The target is a sulfurtransferase of the TusA family from Candidatus Rokubacteria bacterium, or possibly one domain of it: MPGADLKLDCVGLFCPMPVLKTREAMRRLEPGQILEMTSDDPASEADVRSWTTRTGNELMEIDRNGATFRFLIRKAR

The starting binder is an antibody Fv with heavy and light variable domains: VH: QVQLQQSGAELVKPGASVKLSCKASGYGGEYLLMYWVKQRPGQGLEWIGEINSYSGKTNFNEKFKSKATLTVDKSSSTAYMQLSSLTSEDSAVYYCTRGASFDYWGQGTLVTVSA VL: DIQMTQSPASLSVSVGETVTITCRASENIGDSLAWYQQKQGKSPQLLVYAASKLADGVPSRFSGSGSGTQYSLKINSLQSEDFGSYYCQHSYDIPRTFGGGTKLEIK

Computed backbone of the complex, before any changes:
Amino acid sequence: MPGADLKLDCVGLFCPMPVLKTREAMRRLEPGQILEMTSDDPASEADVRSWTTRTGNELMEIDRNGATFRFLIRKAR
Amino acid sequence: QVQLQQSGAELVKPGASVKLSCKASGYGGEYLLMYWVKQRPGQGLEWIGEINSYSGKTNFNEKFKSKATLTVDKSSSTAYMQLSSLTSEDSAVYYCTRGASFDYWGQGTLVTVSA
Amino acid sequence: DIQMTQSPASLSVSVGETVTITCRASENIGDSLAWYQQKQGKSPQLLVYAASKLADGVPSRFSGSGSGTQYSLKINSLQSEDFGSYYCQHSYDIPRTFGGGTKLEIK
Repeated sequence: MPGADLKLDCVGLFCPMPVLKTREAMRRLEPGQILEMTSDDPASEADVRSWTTRTGNELMEIDRNGATFRFLIRKAR
Repeated sequence: QVQLQQSGAELVKPGASVKLSCKASGYGGEYLLMYWVKQRPGQGLEWIGEINSYSGKTNFNEKFKSKATLTVDKSSSTAYMQLSSLTSEDSAVYYCTRGASFDYWGQGTLVTVSA
Repeated sequence: DIQMTQSPASLSVSVGETVTITCRASENIGDSLAWYQQKQGKSPQLLVYAASKLADGVPSRFSGSGSGTQYSLKINSLQSEDFGSYYCQHSYDIPRTFGGGTKLEIK
């Protein structure tokens, strides 16, 4: 159980799968809990920014190491 | 490396306001939130609140909601906290932090409220 | 608000001893628990995140454990540089809250 309340590995998946799995994973969290999602799809940053803006979930961190993104997202209340 | 440089110590009178700054520099990993923490002399730590520099959204500990106002200037990578209607209870060291686990801490700003 | 009850409030121990500090949450916070060390006159520093993960550069004599509502920080073979104050904190919900702290003093 890493620093987030749930860790989701989407490496190797492409749009729309990282965001769809993120949405599914969020259903397992309580409001205020944090999801860490990793992805190597180049579209993921834009997709996650759009999804969090649209849903009101809070994008807390975006980190990039090579081709891999790490997102921390807090579930909206 | 992320570095957080806070503004210098403040000596102020009761009833005044003060605006503290926290400038972020260094590694460009995308930390979108800045957090603020209070520590009165010889006492523990209290979370004041947070501001998201991307969305502008703030969240506060209710205890501080009417005391503190949080803002950011994205162009200078600087976060601000204004404390209003100061009393002796506001005399403390104030820290800014960054990272979801408070991974990086500023050096602290001492605020002393004295008549 | 979730309250964090930290114990003991202070400890007087010798170098080489093993220390355990505990933190109890008033409701389930999962792994959303961090530990911080604050040496006299300094800013706090992250020791443990996600209940059990060591932050970069933290010696392996430190370990965090627990889940749900009960958490512990353990320091094996205490060193002279380990004296100071320790705080737990939850990040499960708003507001984040800290434990009351544990002051670790040399015996």

Residues are numbered sequentially along each chain, without an antibody numbering scheme. Every structure and every effect on binding described here is computed, and none is measured.

The site centres on a target strand running from E58 to R64. Heavy L32 and heavy E30, both in CDR-H1, form main-chain hydrogen bonds with target M60 and I62 respectively, while heavy L32 and L33 cover the M60 side chain. Two salt bridges flank this pairing, one from heavy E30 to R49 on a target helix and one from heavy E50 to R74 on another target strand. The light chain reaches the target's terminal loops, at G3, D5 and R77, and also touches target Q33. Each candidate is made from the best design so far, called the parent, and is compared with it.

Light Y49K versus the parent is a predicted tie. The framework tyrosine rests against target G3, whereas the lysine lies against target M1. Nearby, heavy S101 gains a hydrogen bond to the backbone of target M1, and light S32 loses one to target D5. The target's N-terminal loop seems to accept either arrangement, and the starting design remains the parent.

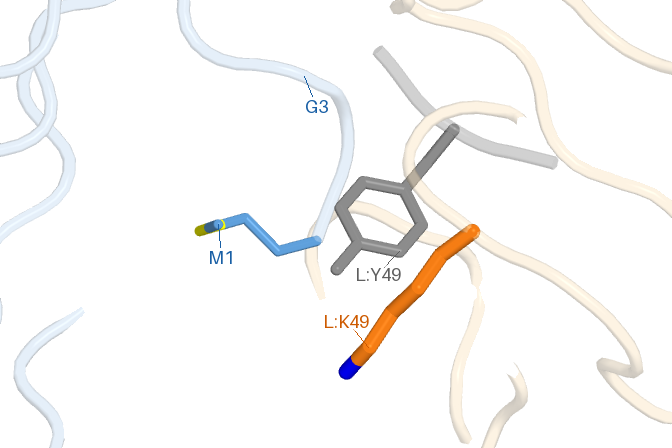
Light Y49K, with the old side chain in gray, the new one in orange, and target M1 and G3 in blue. Dashes in these pictures mark polar contacts in a single prediction; the text follows the consensus of the predictions, so the two can differ.

Against the parent, heavy E50V is predicted to leave the antibody a far poorer binder. The glutamate, in CDR-H2, forms a salt bridge with target R74 but also sits near the like charge of target E58. Valine removes both the attraction and the possible repulsion, and the candidate cannot be placed reliably on the target. The salt bridge is probably worth much more than the neighbouring acid costs.

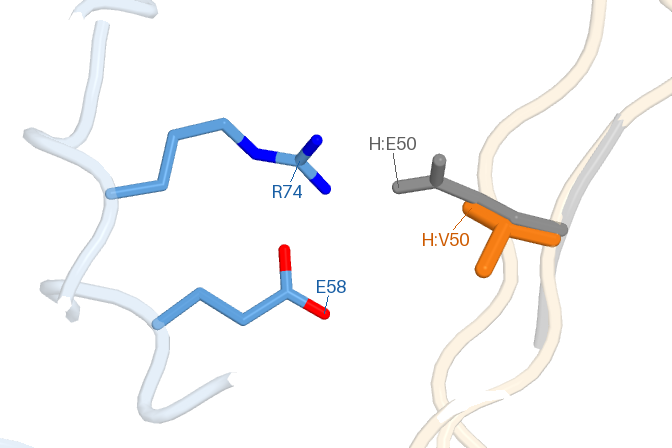
Heavy E50V, laid onto the parent's pose, with target E58 and R74.

The double replacement heavy Y54K/light D31G is computed to be strongly affinity-reducing. In the parent, heavy Y54 leans on target R49, and light D31 has no consistent partner. No dependable binding geometry emerges for the candidate. A lysine beside an arginine could be repulsive, and a glycine could loosen CDR-L1, but the two effects cannot be separated here.

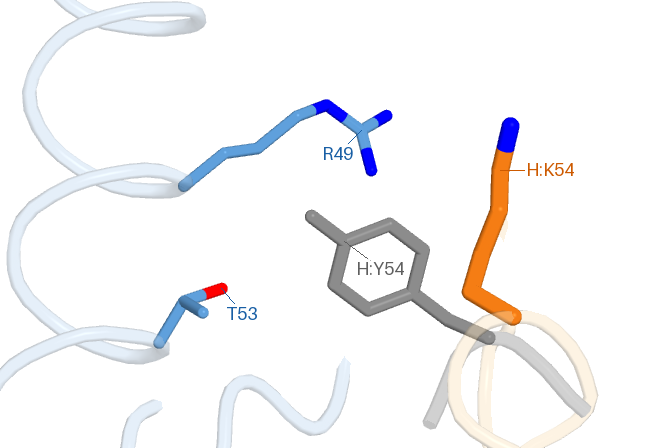
Heavy Y54K beside target R49 and T53.

The heavy D103E candidate is expected to gain affinity for the target. The aspartate, in CDR-H3, lies near the negative charge of target E61. Glutamate keeps that unfavourable neighbour but, being one methylene longer, also touches target P2. Since the charge is unchanged, the added reach is the likely benefit. This candidate becomes the parent.

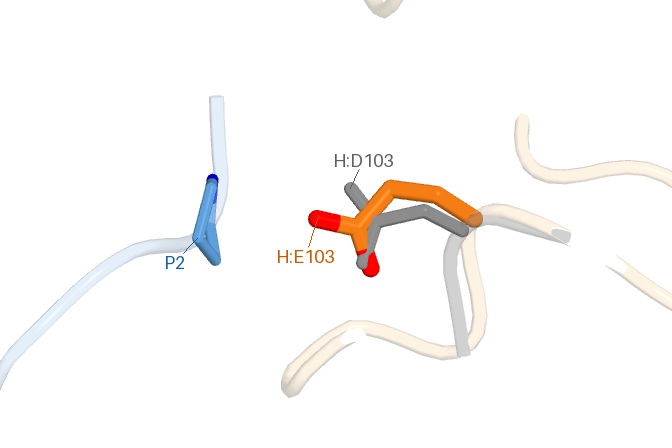
Heavy D103E beside target P2.

Set against the new parent, heavy L33H shows inferior predicted binding. The leucine lies on target M60, whereas the histidine meets target E30 and Q33, with the antibody bound in a different pose. A polar imidazole is presumably a poorer partner for methionine than an aliphatic side chain is, and the shift suggests that this contact helps to position the antibody. The leucine stays.

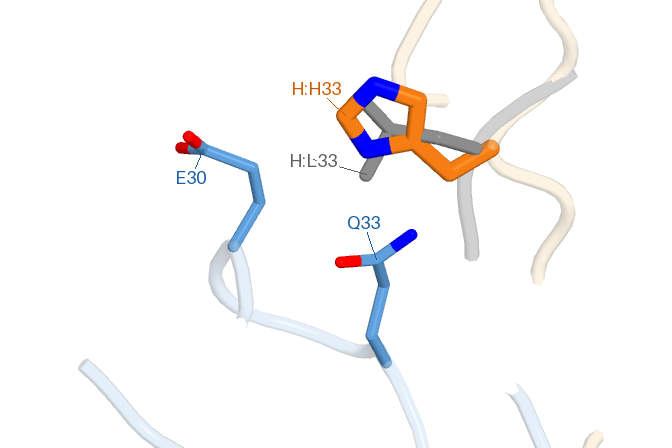
Heavy L33H with target E30 and Q33, the parent laid onto the candidate's pose.

With heavy G29V, the antibody is predicted to bind far more strongly. The glycine only grazes target I62 and D63, while valine makes close contact with target M1 and D63. Its neighbour, heavy E30, gives up some packing against target I62 and gains a salt bridge to target R64. A β-branched side chain may both fill vacant space and restrict CDR-H1 to a shape that suits the strand. The replacement is carried forward with heavy D103E.

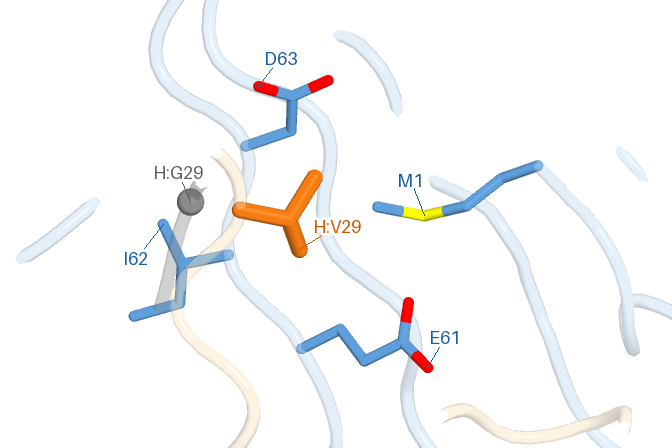
Heavy G29V among target M1, E61, I62 and D63.

Between heavy L32G and the parent, the computed advantage goes to the parent by a wide margin. The leucine nestles against target L59 and M60 while its backbone bonds to that of M60. With glycine, the prediction settles on no trustworthy complex. Glycine could in principle make the same hydrogen bond, so the side chain probably supplies both nonpolar contact and the support that keeps the backbones aligned.

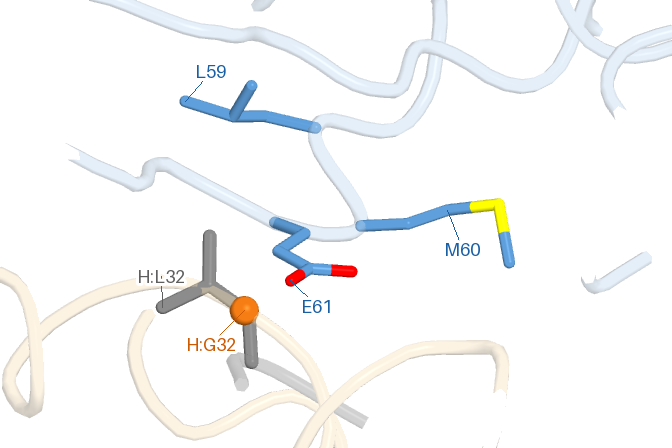
Heavy L32G with target L59, M60 and E61.

Relative to the parent, heavy S101R is predicted to make a poorer binder. The serine, in CDR-H3, touches target P2 and hydrogen-bonds to the backbone of target G3. Arginine keeps only the P2 contact. Elsewhere, heavy L33, heavy E103 and light Y92 lose touch with target E58, P2 and Q33 respectively, light D31 approaches the like charge of target D5, and heavy E30 regains its packing with target I62. The long, charged side chain may be hard to accommodate without disturbing its surroundings, and it is not kept.

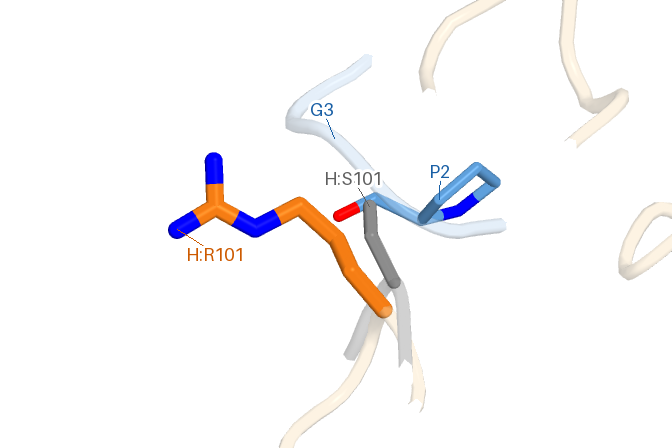
Heavy S101R beside target P2 and G3.

The pair heavy S101V/light P95V is modelled as affinity-enhancing. Heavy V101 keeps the contact with target P2 and gives up the hydrogen bond to target G3. Light position 95 has no lasting contact as either proline or valine, but the adjacent light I94 now settles against target G32 and R74. As with heavy S101R, heavy E103 and light Y92 lose their packing and light D31 nears target D5, so those shifts alone are unlikely to explain the arginine's result. A compact nonpolar residue may suit target P2, and removing the light-chain proline may let CDR-L3 adjust, but neither replacement can be credited alone. Both enter the parent.

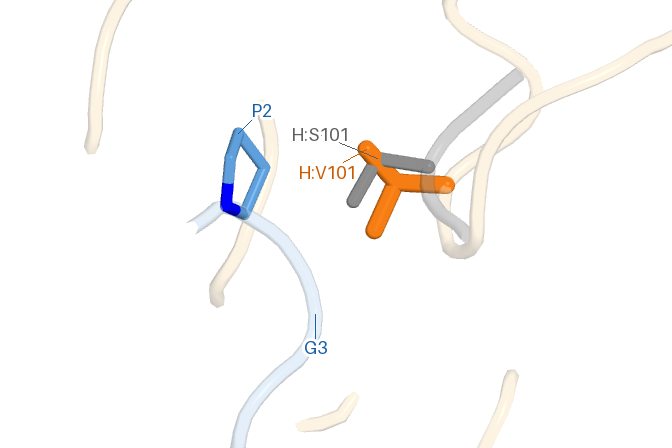
Heavy S101V beside target P2 and G3.

The heavy N59E candidate is expected to keep roughly the affinity of the parent. The asparagine only brushes target R74, whereas glutamate forms a salt bridge with target R77. The new contact brings no evident gain, perhaps because pairing with a mobile terminal residue scarcely repays the cost of shedding water. The parent is unchanged.

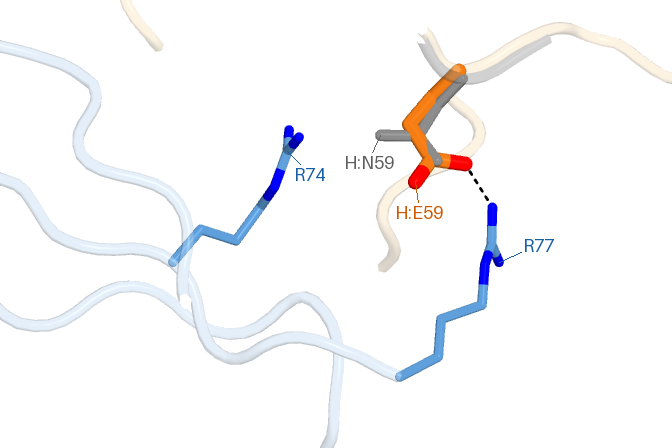
Heavy N59E with target R74 and R77.

When heavy S55V is compared with the parent, its computed binding is essentially indistinguishable. The serine's hydrogen bond to target E58 disappears, and valine makes only glancing contact with target T53. Heavy Y54 also loses its hydrogen bonds to target T53 and to the backbone of target R49. These polar contacts appear to add little net stability, possibly because water can replace them. Serine is retained.

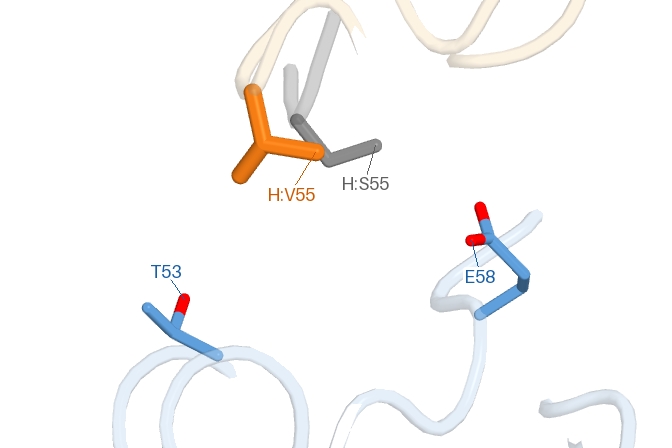
Heavy S55V with target T53 and E58.

If the antibody carries heavy Y54T, it is predicted to bind about as strongly as before. The tyrosine lies along target R49 and hydrogen-bonds to its backbone and to target T53, while threonine hardly reaches R49. The ring thus seems dispensable in this parent, although it is kept. The earlier result for heavy Y54K/light D31G may therefore reflect the added positive charge, the light-chain glycine or the different parent more than the missing tyrosine.

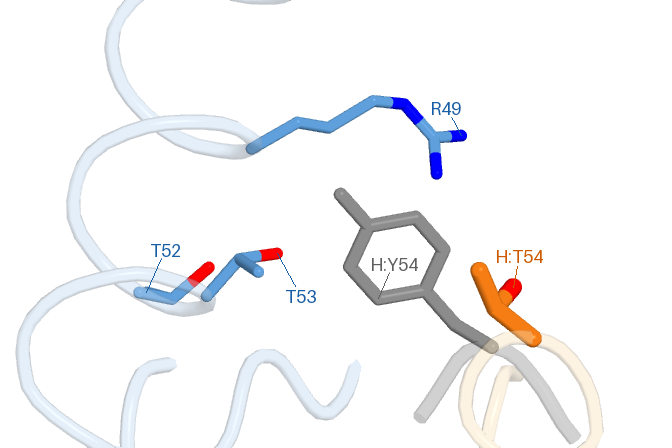
Heavy Y54T with target R49, T52 and T53.

For heavy L32Y versus the parent, the prediction heavily favours the parent. The tyrosine abandons the leucine's place on target L59 and M60, along with the main-chain bond to M60. It lies instead against target E61 and D63 and hydrogen-bonds to the latter. Heavy Y31 now pairs with the backbone of target I62, and heavy V29 loses its contacts with target E61 and D63. CDR-H1 appears to have slipped along the strand. Taken with the glycine result, this suggests that the register depends on a side chain of about leucine's size and shape.

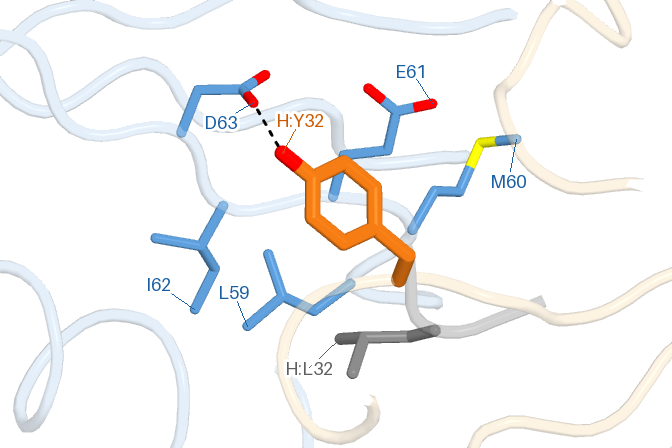
Heavy L32Y along the target strand from L59 to D63.

Against the parent, light I94L is predicted to leave binding much the same. Both isomers contact target G32, R74 and R77. This patch seems to accept aliphatic bulk wherever the branch falls, and isoleucine stays.

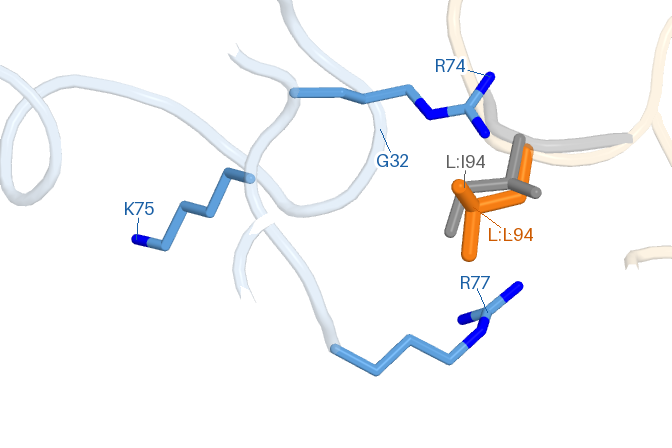
Light I94L among target G32, R74, K75 and R77.

Heavy S55R is computed to be affinity-neutral. Arginine exchanges the serine's hydrogen bond to target E58 for a salt bridge and also rests on target T53. Serine, valine and arginine all fare alike despite their different contacts, which suggests a permissive position. The replacement is not adopted.

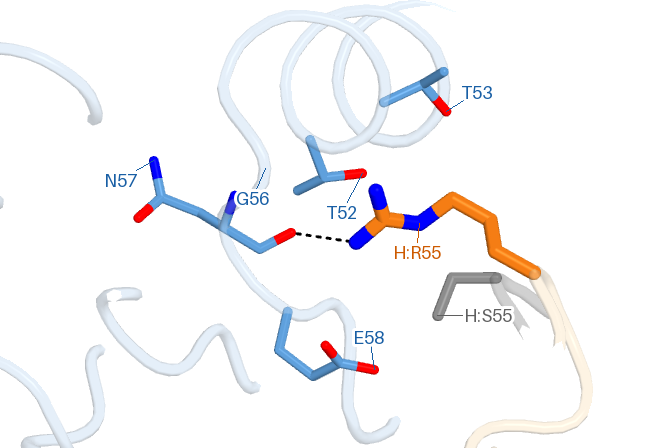
Heavy S55R with target T52, T53, G56, N57 and E58.

The heavy E30W candidate is expected to lose affinity for the target. The glutamate forms salt bridges with target R49 and R64, although it also lies near target E45. Tryptophan preserves the main-chain bond and packing with target I62 and lies against R49, but it can make neither salt bridge. As at heavy position 50, pairing with arginine appears to outweigh a nearby acid, and aromatic surface does not make up the difference. The glutamate remains.

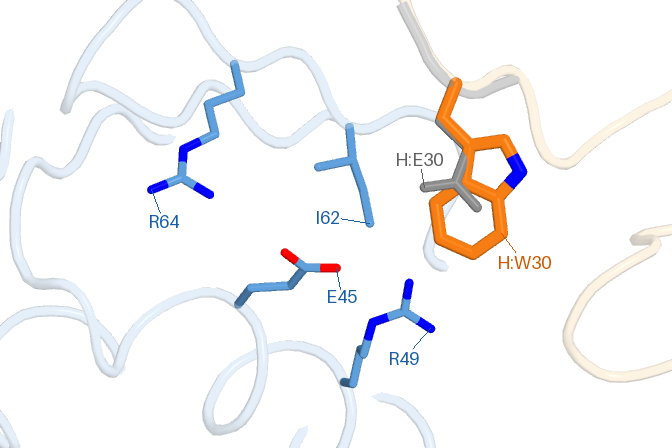
Heavy E30W among target E45, R49, I62 and R64.

Set beside the parent, light Y49F is about equal in modelled binding. In this parent the tyrosine touches target P2, and phenylalanine does the same. The hydroxyl seems to contribute little, in keeping with the earlier tolerance of lysine here, and the parent stands.

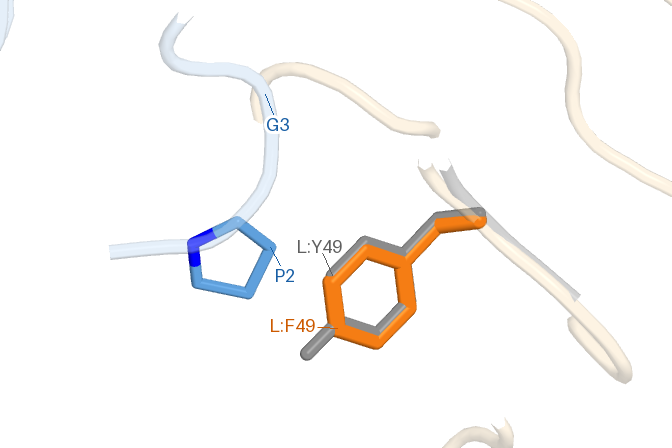
Light Y49F beside target P2 and G3.

The best design overall carries heavy G29V/S101V/D103E and light P95V. It is predicted to bind far better than the starting antibody, and its interface is modelled with confidence.

Its sequence is: VH: QVQLQQSGAELVKPGASVKLSCKASGYGVEYLLMYWVKQRPGQGLEWIGEINSYSGKTNFNEKFKSKATLTVDKSSSTAYMQLSSLTSEDSAVYYCTRGAVFEYWGQGTLVTVSA VL: DIQMTQSPASLSVSVGETVTITCRASENIGDSLAWYQQKQGKSPQLLVYAASKLADGVPSRFSGSGSGTQYSLKINSLQSEDFGSYYCQHSYDIVRTFGGGTKLEIK

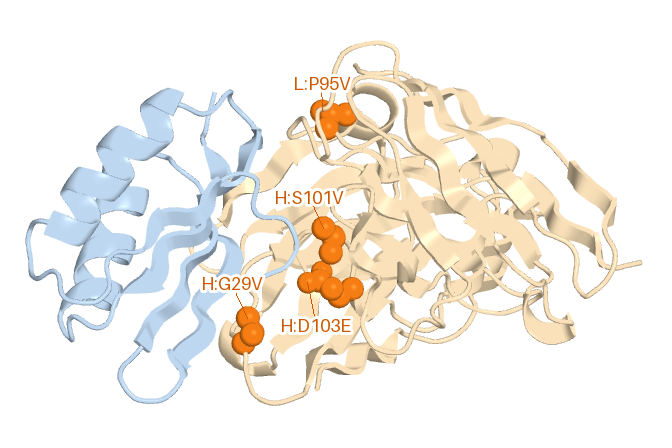
The whole final complex, with the target in pale blue, the antibody in pale orange and the side chains that differ from the start as orange spheres.

Against this target, the predictions favour a CDR-H1 held in register along the strand, with main-chain hydrogen bonds to target M60 and I62. That arrangement is best served by leucines at heavy 32 and 33 to cover target L59 and M60, and by valine in place of glycine at heavy 29. On either side, the predictions favour glutamates, with heavy 30 pairing with target R49 and R64 and heavy 50 with target R74. Glutamate is also preferred to aspartate at heavy 103. Valines at heavy 101 and light 95 are favoured as a pair, with either isoleucine or leucine at light 94.

The changes to avoid, on these predictions, are glycine or a bulky aromatic at heavy 32, histidine at heavy 33, arginine at heavy 101, loss of the acid at heavy 30 or 50, and the combination heavy Y54K/light D31G. Heavy 55, heavy 59 and light 49 tolerate the replacements tried, and heavy 54 accepts threonine. New salt bridges from heavy 55 or 59 bring no predicted gain, so an added contact appears to matter less than a well-seated CDR-H1 and the charge pairs that flank it.